The target is a bacterial pyridine nucleotide-disulfide oxidoreductase, possibly a single domain of the enzyme. Its site is a surface of β-strands, bordered by loops and a helix.

Target sequence: MWGTSIIKFFDLTLGRTGLTEQEAKNLQIAYAVETITASDHAGYYPGTEKMDIKLVYHKENNLLLGAQIIGKAGVDKRIDVLATALYNNMTVEQLTDLDLAYAPPYNGVWDPIQQMARKI

The binder is an antibody Fv with this starting sequence: VH: EVQLQQSGPELVKPGASVKMSCKASGYTFTSYYIHWVKQKPGQGLEWIGYIDPYDGNTKYNEKFKGKATLTSDKSSSTAYMELSSLASEDSAVYYCARGVGELPFDYWGQGTLVTVSA VL: NIMMTQSPSSLAVSAGEKVTMSCKSSQSLEPFFGDLYNLAWYQQKPGQSPKLLIYWGSKRVSGVPDRFTGSGSGTDFTLTISSVQAEDLAVYYCHQSDSGYTFGGGTKLEIK

The two are predicted to dock like this:
């Protein structure tokens, strides 16, 4: 497991956990990737920012292998949820089942993590 | 505001050593690397190496191994570069710059001019 | 061990003209996220430190005028200034951080 990191670059936050696509490729793992752009919180609440999420997961069993997130807000929360999911060997489908905390300043009805998981 | 303030110009003799400083402010010093870059008068930029102030880990351009030594002091938020066995080809402006991993250098110091004169 | 080659080494243009400068890597750079590359462009005005203009191949630093455009992929990257201004007099350096840290030789831009 490559671990979890987060960093600020200008007004962006960059988070990663687990394997990148290149690392999965180098280990010859049967992987797939998916990327989305999502809002960090409900659009009717002021200050909404976009984030881009990339998941790396096992092609055959959908086991989460890693994630990368780029955004101006809310990245720290989401990368830590994904890191916890990795620690517990969760699949992408299990991410949609998480009962994540909800309030309009902090996420939408579908958290960006769940929007991503539903797309897969 | 992120700032990197470098020490003043140095006039040194061949064979001597010089140690210059790069004081960081406006951010968490241990969260970013400090890179060092050489620029001879009228010439381009050449990467020397970096230090991670968090744990003191360094990486050097092979060309500068044995020439440059990078250190830092967490308590003063200051990075240092020492150049040894100075020769005329070491006369240059030396910049410090902030970076981490594969990210570009977003903030640069003003440069330290080193002149090696017999 | 990636070498970066910039061309031309220098050029002079009139204010308002379009300028295009090239940066070529000795081996293909891999995008790390979508179409984002570990390739940057720096501007160094006379007597000043380098200043980051473009990161990830194509993203402008906040405050950089939109006349500056970075583009390219693989081995071939370009900086374009759509309408050169007098204050754009500088040397422009490309820089890769995909494998090691390597600057190009620079392109000197002069305004007639």
């Amino acid at each position: 497991m490559w671990g979890t990191s987060i960093i600020k670059f200008f007004d962006l936050t960059l988070g990663r956990t687990g394997l990148t696509e290149q690392e999965a490729k180098n280990l010859q793992i049967a992987y797939a990737v998916e990327t989305i752009t999502a809002s960090d919180h409900a659009g009717y609440y002021p200050g909404t920012e976009k984030m881009d999420i990339k998941l790396v997961y096992h092609k055959e069993n959908n086991l989460l292998l890693g994630a990368q997130i780029i955004g101006k807000a809310g990245v720290d929360k989401r990368i830590d949820v994904l890191a916890t999911a990795l620690y517990n060997n969760m699949t992408v489908e299990q991410l949609t089942d998480l009962d994540l905390a909800y309030a309009p300043p902090y996420n939408g009805v579908w958290d960006p993590i769940q929007q991503m998981a539903r797309k897969i | 505001e992120v700032q990197l303030q470098q020490s003043g110009p140095e006039l040194v003799k061949p064979g001597a050593s010089v140690k210059m400083s790069c004081k960081a402010s406006g951010y968490t010093f241990t969260s970013y690397y400090i890179h060092w870059v050489k620029q001879k008068p009228g010439q381009g930029l050449e990467w020397i190496g970096y230090i991670d102030p968090y744990d003191g880990n360094t990486k050097y351009n092979e060309k500068f191994k044995g020439k440059a030594t990078l250190t830092s002091d967490k308590s003063s938020s200051t990075a240092y570069m020492e150049l040894s066995s100075l020769a005329s080809e070491d006369s240059a402006v030396y910049y410090c710059a902030r970076g981490v991993g594969e990210l570009p250098f977003d903030y640069w110091g003003q440069g330290t001019l080193v002149t090696v004169s017999a | 061990n990636i070498m970066m080659t910039q061309s031309p080494s220098s050029l002079a243009v009139s204010a308002g003209e379009k300028v295009t400068m090239s940066c070529k890597s000795s081996q293909s750079l891999e995008p790390f996220f979508g179409d984002l590359y570990n390739l940057a462009w720096y501007q160094q005005k006379p007597g000043q430190s380098p200043k980051l203009l473009i990161y990830w191949g194509s993203k402008r630093v906040s405050g950089v005028p939109d006349r500056f455009t970075g583009s390219g992929s693989g081995t071939d990257f370009t900086l374009t200034i759509s309408s050169v201004q007098a204050e754009d007099l500088a040397v422009y350096y490309c820089h890769q951080s995909d494998s090691g840290y390597t600057f190009g030789g620079g392109t000197k831009l002069e305004i007639k």

All structures and binding effects described here are computed, not measured, and may be mistaken. Numbering runs sequentially along each chain and follows no antibody scheme. Binder residues are marked VH or VL, and unmarked residues belong to the target. At the outset, CDR-H3 lies over the hydrophobic I7, F9, F10 and L14, while CDR-L1 reaches the strands bearing D52 and I70. Each step is compared with the working design, the best obtained up to that point.

The first step is VH D106W, in CDR-H3, where the aspartate rests against F9 and F10. The substitution is predicted to enhance affinity and enters the working design. Tryptophan meets the same phenylalanines, and VL W56 now reaches F9 as well. An indole probably suits this aromatic patch better than a carboxylate, which is costly to withdraw from water.

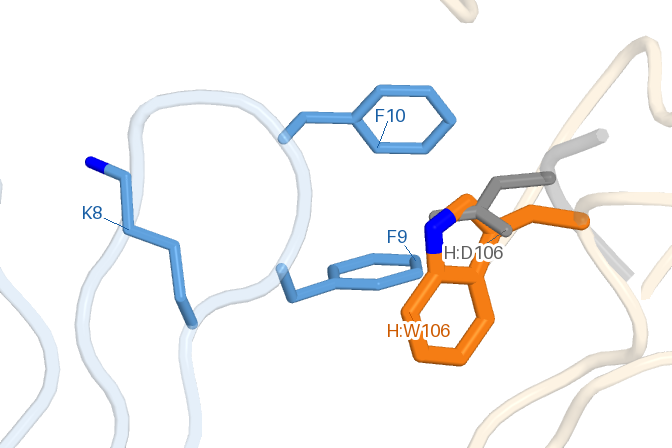
VH D106W beside K8, F9 and F10, with the old side chain in gray, the new one in orange and target residues in blue. In every panel, a dashed line is a polar contact in that particular model; only those that persist from model to model count as bonds in the text.

The next, VL F33V, replaces a CDR-L1 phenylalanine that touches D52, I53, K54, Q68 and I70. The variant is about equal to the working design in predicted binding and is not retained. Valine keeps these neighbours, suggesting that the ring is dispensable, but the pose shifts. VL S28 gains a backbone hydrogen bond to K25, while some hydrophobic contacts with F9, F10 and L14 lapse and VH E102 and VL E30 approach target glutamates. These effects may cancel.

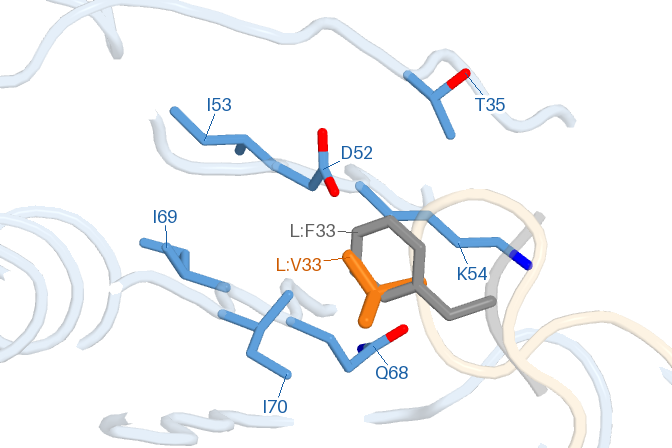
VL F33V with D52, I53, K54, Q68 and I70.

VL E30F + VL F33V combines that valine with replacement of a CDR-L1 glutamate that only grazes Q22. With both in place, computed affinity holds, and the working design stands. VL F30 lies against E21, Q22 and K25 on the helix, and VL P31 gains a backbone hydrogen bond to K54. However, VL L52 and VL V61 leave F10, which may offset the gains.

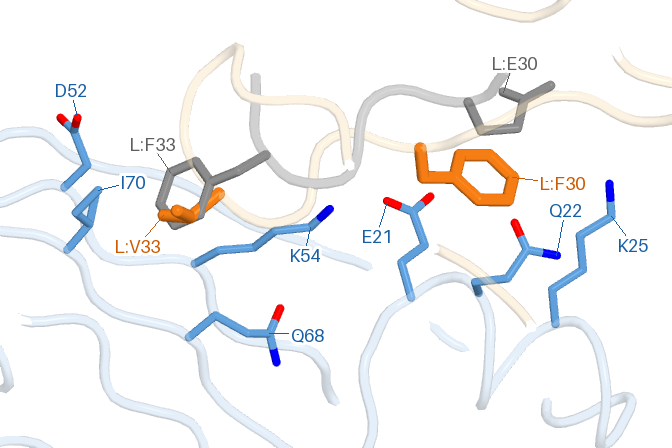
VL E30F + VL F33V with E21, Q22, K25, D52, K54, Q68 and I70.

VH Y32N + VL F33Y alters the CDR-H1 tyrosine that hydrogen-bonds to the backbone of K8, together with the phenylalanine over the D52 and I70 strands. The pair is predicted to diminish affinity greatly and is discarded. The variant cannot be placed reliably on the target. Asparagine may be too short to reach K8, or the added hydroxyl may fit poorly, but neither substitution is tested alone.

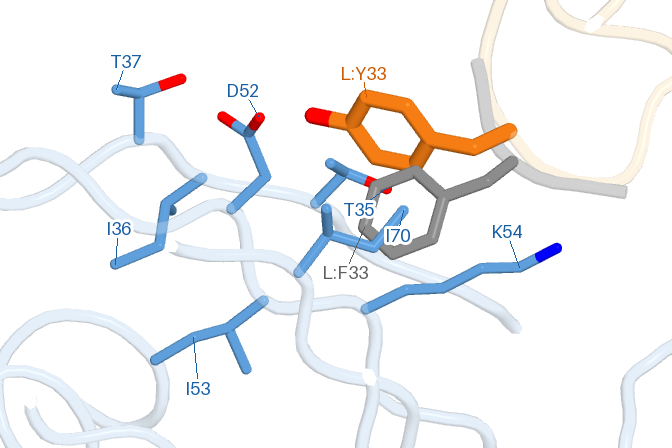
VL F33Y near D52, I53, K54 and I70, with the variant laid onto the earlier design's pose.

VH G101E adds a charged side chain at a CDR-H3 glycine that has no persistent target contact. This variant is a far weaker predicted binder than the working design and is set aside. Its placement is uncertain, so contacts offer no explanation, although the loop may rely on glycine's flexibility in this setting.

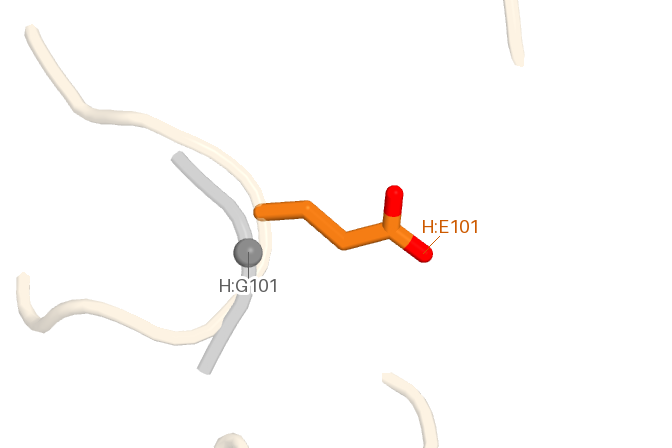
VH G101E, with no target residue close enough to be drawn.

VH L103I changes the CDR-H3 leucine lying against I7, F9 and L14. When it is introduced, predicted affinity falls sharply, and the leucine stays. No dependable binding geometry emerges. Isoleucine is similarly hydrophobic but branches nearer the backbone, a shape this version of the interface may not accommodate.

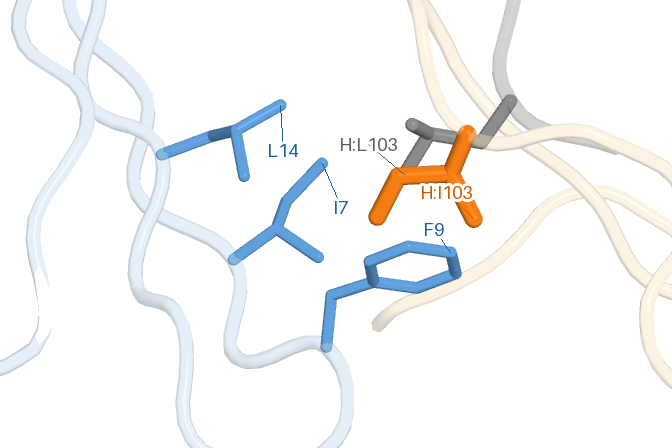
VH L103I with I7, F9 and L14.

VH L103I + VL F33V replaces both that leucine and the phenylalanine spanning D52 to K54, Q68 and I70. Together they are predicted to enhance affinity, and both are carried forward. The pose shifts, leaving VH I103 on I7 and F9 but off L14, and VL V33 on its former neighbours except K54. VL Q27 and the backbone of VL S28 gain hydrogen bonds to Q22, while VH Y32 loses its bond to K8 and VL E30 approaches E21. Since neither substitution helps alone, the benefit appears cooperative. Perhaps the smaller valine lets the Fv settle where isoleucine fits.

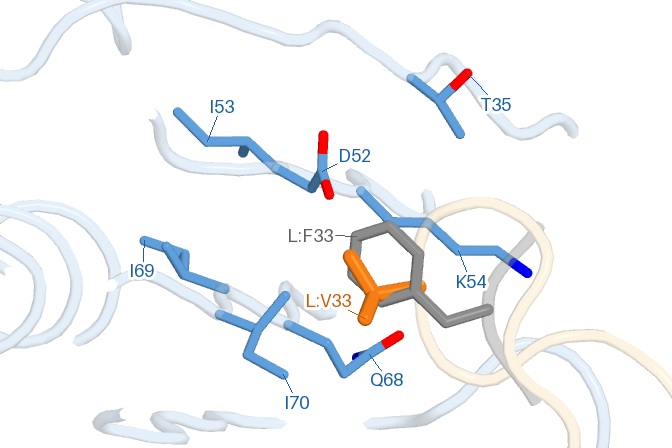
VL F33V with D52, I53, K54, Q68 and I70.

VL F32L replaces a CDR-L1 ring that only brushes L14, K54 and Q68. The variant is a much weaker binder in the prediction and is dropped. It has no trustworthy pose, and such light contacts do not explain the loss. The ring may help to shape its loop.

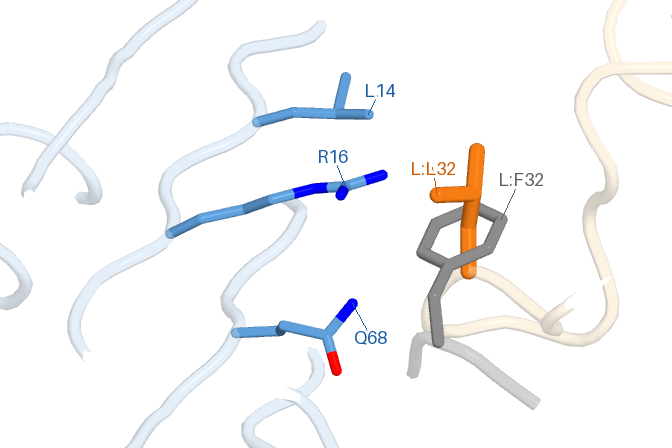
VL F32L near L14, R16 and Q68.

VH I103P substitutes the isoleucine now resting on I7 and F9. With proline here, computed affinity falls steeply, so isoleucine remains. The complex is again poorly defined. Proline restricts the backbone and has less reach, either of which could disturb the fit of CDR-H3.

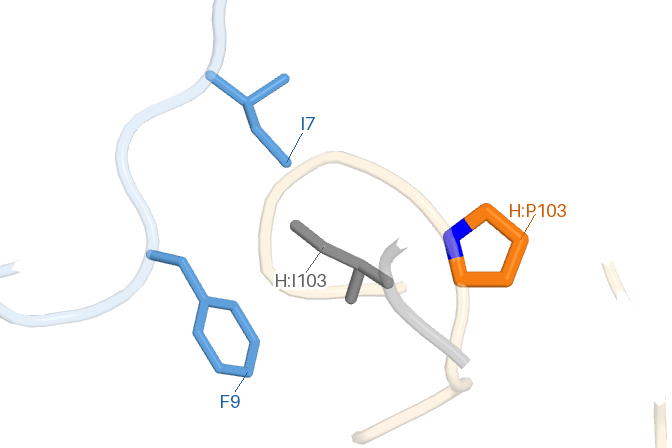
VH I103P with I7 and F9.

VL E30F is next tried alone, at a glutamate that now forms a salt bridge with K25 but also lies against the like-charged E21. It is predicted to enhance affinity and is adopted. Phenylalanine covers E21, Q22 and K25, presumably using the aliphatic parts of their side chains. Relief of repulsion and added packing seem to outweigh the lost salt bridge. The earlier neutral result with VL F33V, when VH L103 was still present, suggests that this benefit depends on the surrounding interface.

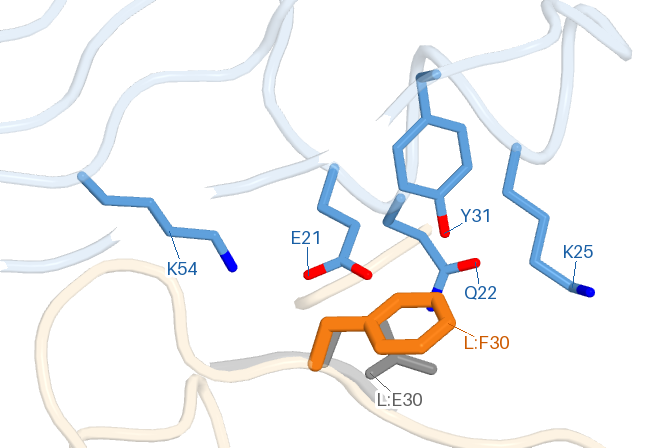
VL E30F with E21, Q22 and K25.

VH G101E is then tested on this background, where the glycine still lacks a lasting contact. The variant is a far weaker predicted binder and is rejected. The glutamate hydrogen-bonds to S5 and lies against I7 and L14, while the bonds from VL Q27 and VL S28 to Q22 disappear, as does the contact of VH Y32 with I7. A charge beside hydrophobic residues, together with these losses, may account for the decline.

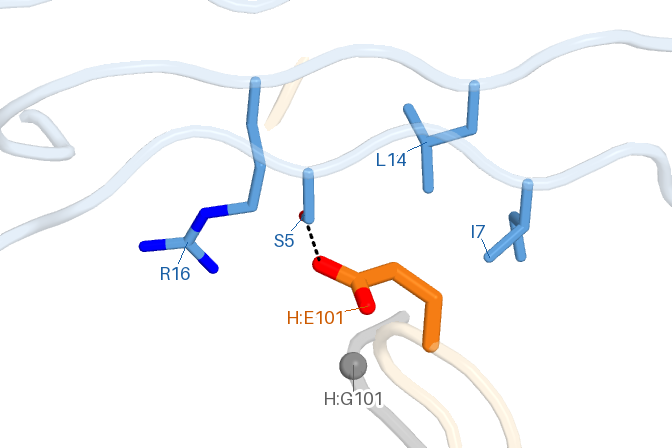
VH G101E with S5, I7, L14 and R16.

VL D98G removes a CDR-L3 aspartate that touches Q22 and hydrogen-bonds to it. On this substitution, predicted affinity rises, and the glycine joins the working design. It scarcely reaches Q22, and VL Q27 also loses its bond there, but VL F30 gains a backbone hydrogen bond to that residue. VH Y32 leaves I7. The contacts do not clearly explain the gain, though removing an acid near the helix may let CDR-L1 sit more favourably.

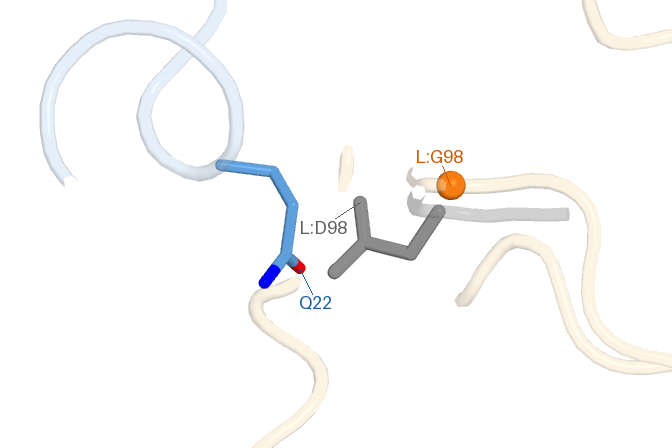
VL D98G beside Q22.

VH S31T + VL L36M changes a CDR-H1 serine with no regular target contact and a CDR-L1 leucine that touches I70. The pair is predicted to diminish affinity and is not kept. Threonine stays clear of the target, and methionine still meets I70, so the contacts leave the loss unexplained.

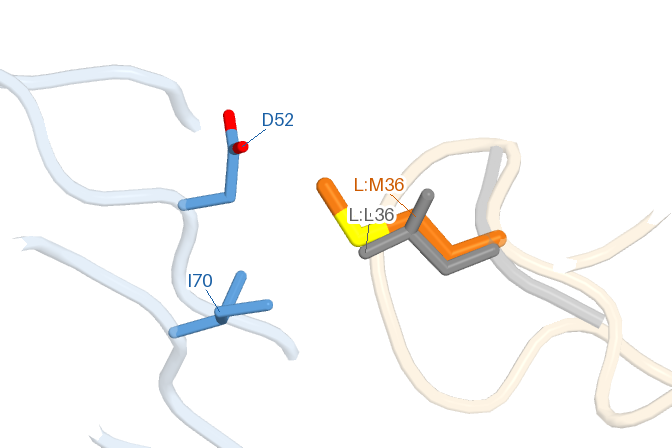
VL L36M with D52 and I70.

VH S31T + VH G101E alters the same serine and the glycine, which now grazes I7. The variant is essentially no different in predicted binding, and the working design is unchanged. VH T31 makes no stable contact, while VH E101 forms a salt bridge with R16 but sits near E23. Attraction and repulsion may balance. Because the background has also changed, the milder effect of the glutamate cannot be credited to threonine.

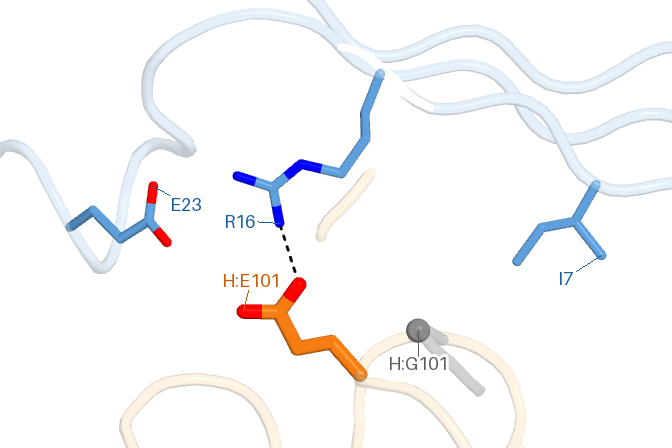
VH G101E with I7, R16 and E23.

VH G101E + VL L36M replaces the glycine beside I7 and the leucine on I70. With this pair, predicted affinity falls, and neither is retained. The glutamate hydrogen-bonds to S5 and touches R16 without a salt bridge, while methionine moves from I70 to L14. Both variants containing VL M36 fare worse, which casts suspicion on it without isolating it.

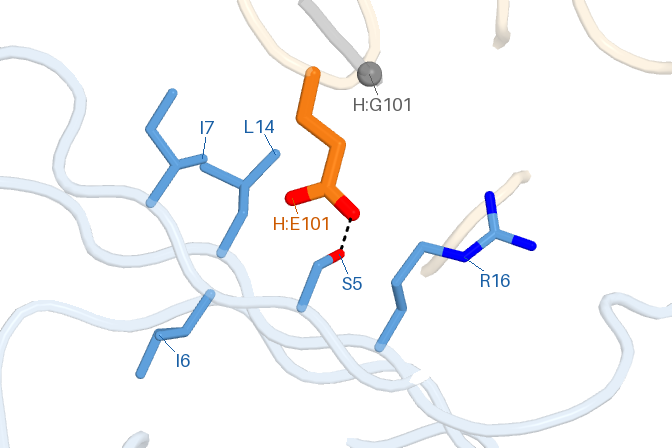
VH G101E with S5, I7, L14 and R16.

The best design overall is therefore VH L103I + VH D106W + VL E30F + VL F33V + VL D98G. It is predicted to bind far better than the starting Fv, and its interface is modelled with confidence.

Final sequence: VH: EVQLQQSGPELVKPGASVKMSCKASGYTFTSYYIHWVKQKPGQGLEWIGYIDPYDGNTKYNEKFKGKATLTSDKSSSTAYMELSSLASEDSAVYYCARGVGEIPFWYWGQGTLVTVSA VL: NIMMTQSPSSLAVSAGEKVTMSCKSSQSLFPFVGDLYNLAWYQQKPGQSPKLLIYWGSKRVSGVPDRFTGSGSGTDFTLTISSVQAEDLAVYYCHQSGSGYTFGGGTKLEIK

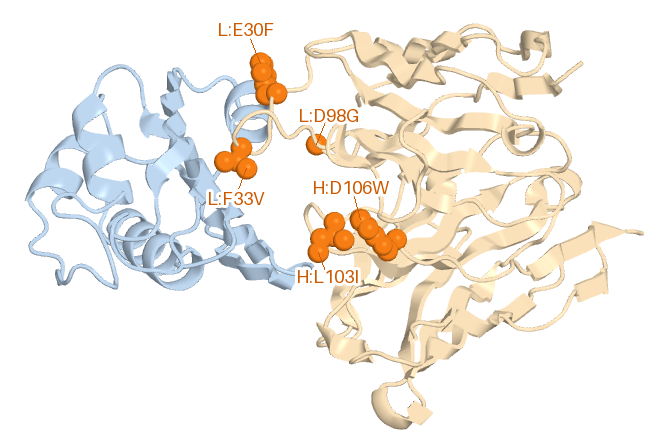
The final complex, with the target in pale blue, the binder in pale orange and side chains that differ from the start as orange spheres.

On this target, the predictions favour hydrophobic coverage of the strands and the adjoining loop. VH V100 and VH I103 cover I7, the aromatic VH W106 covers F9 and F10, and VL Y55 and VL W56 add rings around F9, the latter extending to L12, L14 and I70. The compact VL V33 suits the D52 and I70 strands, with a benefit seen when it accompanies VH I103. At the helix, the predictions prefer an aromatic VL F30 and a minimal VL G98 to the original acids. Polar contacts complete the interface: CDR-L1 makes backbone hydrogen bonds to Q22 and K54, VL S99 bonds to N26, and VH E102 pairs with R16.

The predictions also favour keeping VL F32, which finally rests against R16, T20 and Q68, and VH G101, where glutamate never brings a gain. They argue against VH I103P, against VH L103I while VL F33 remains and, with less certainty about the individual substitutions, against VL L36M and VH Y32N + VL F33Y.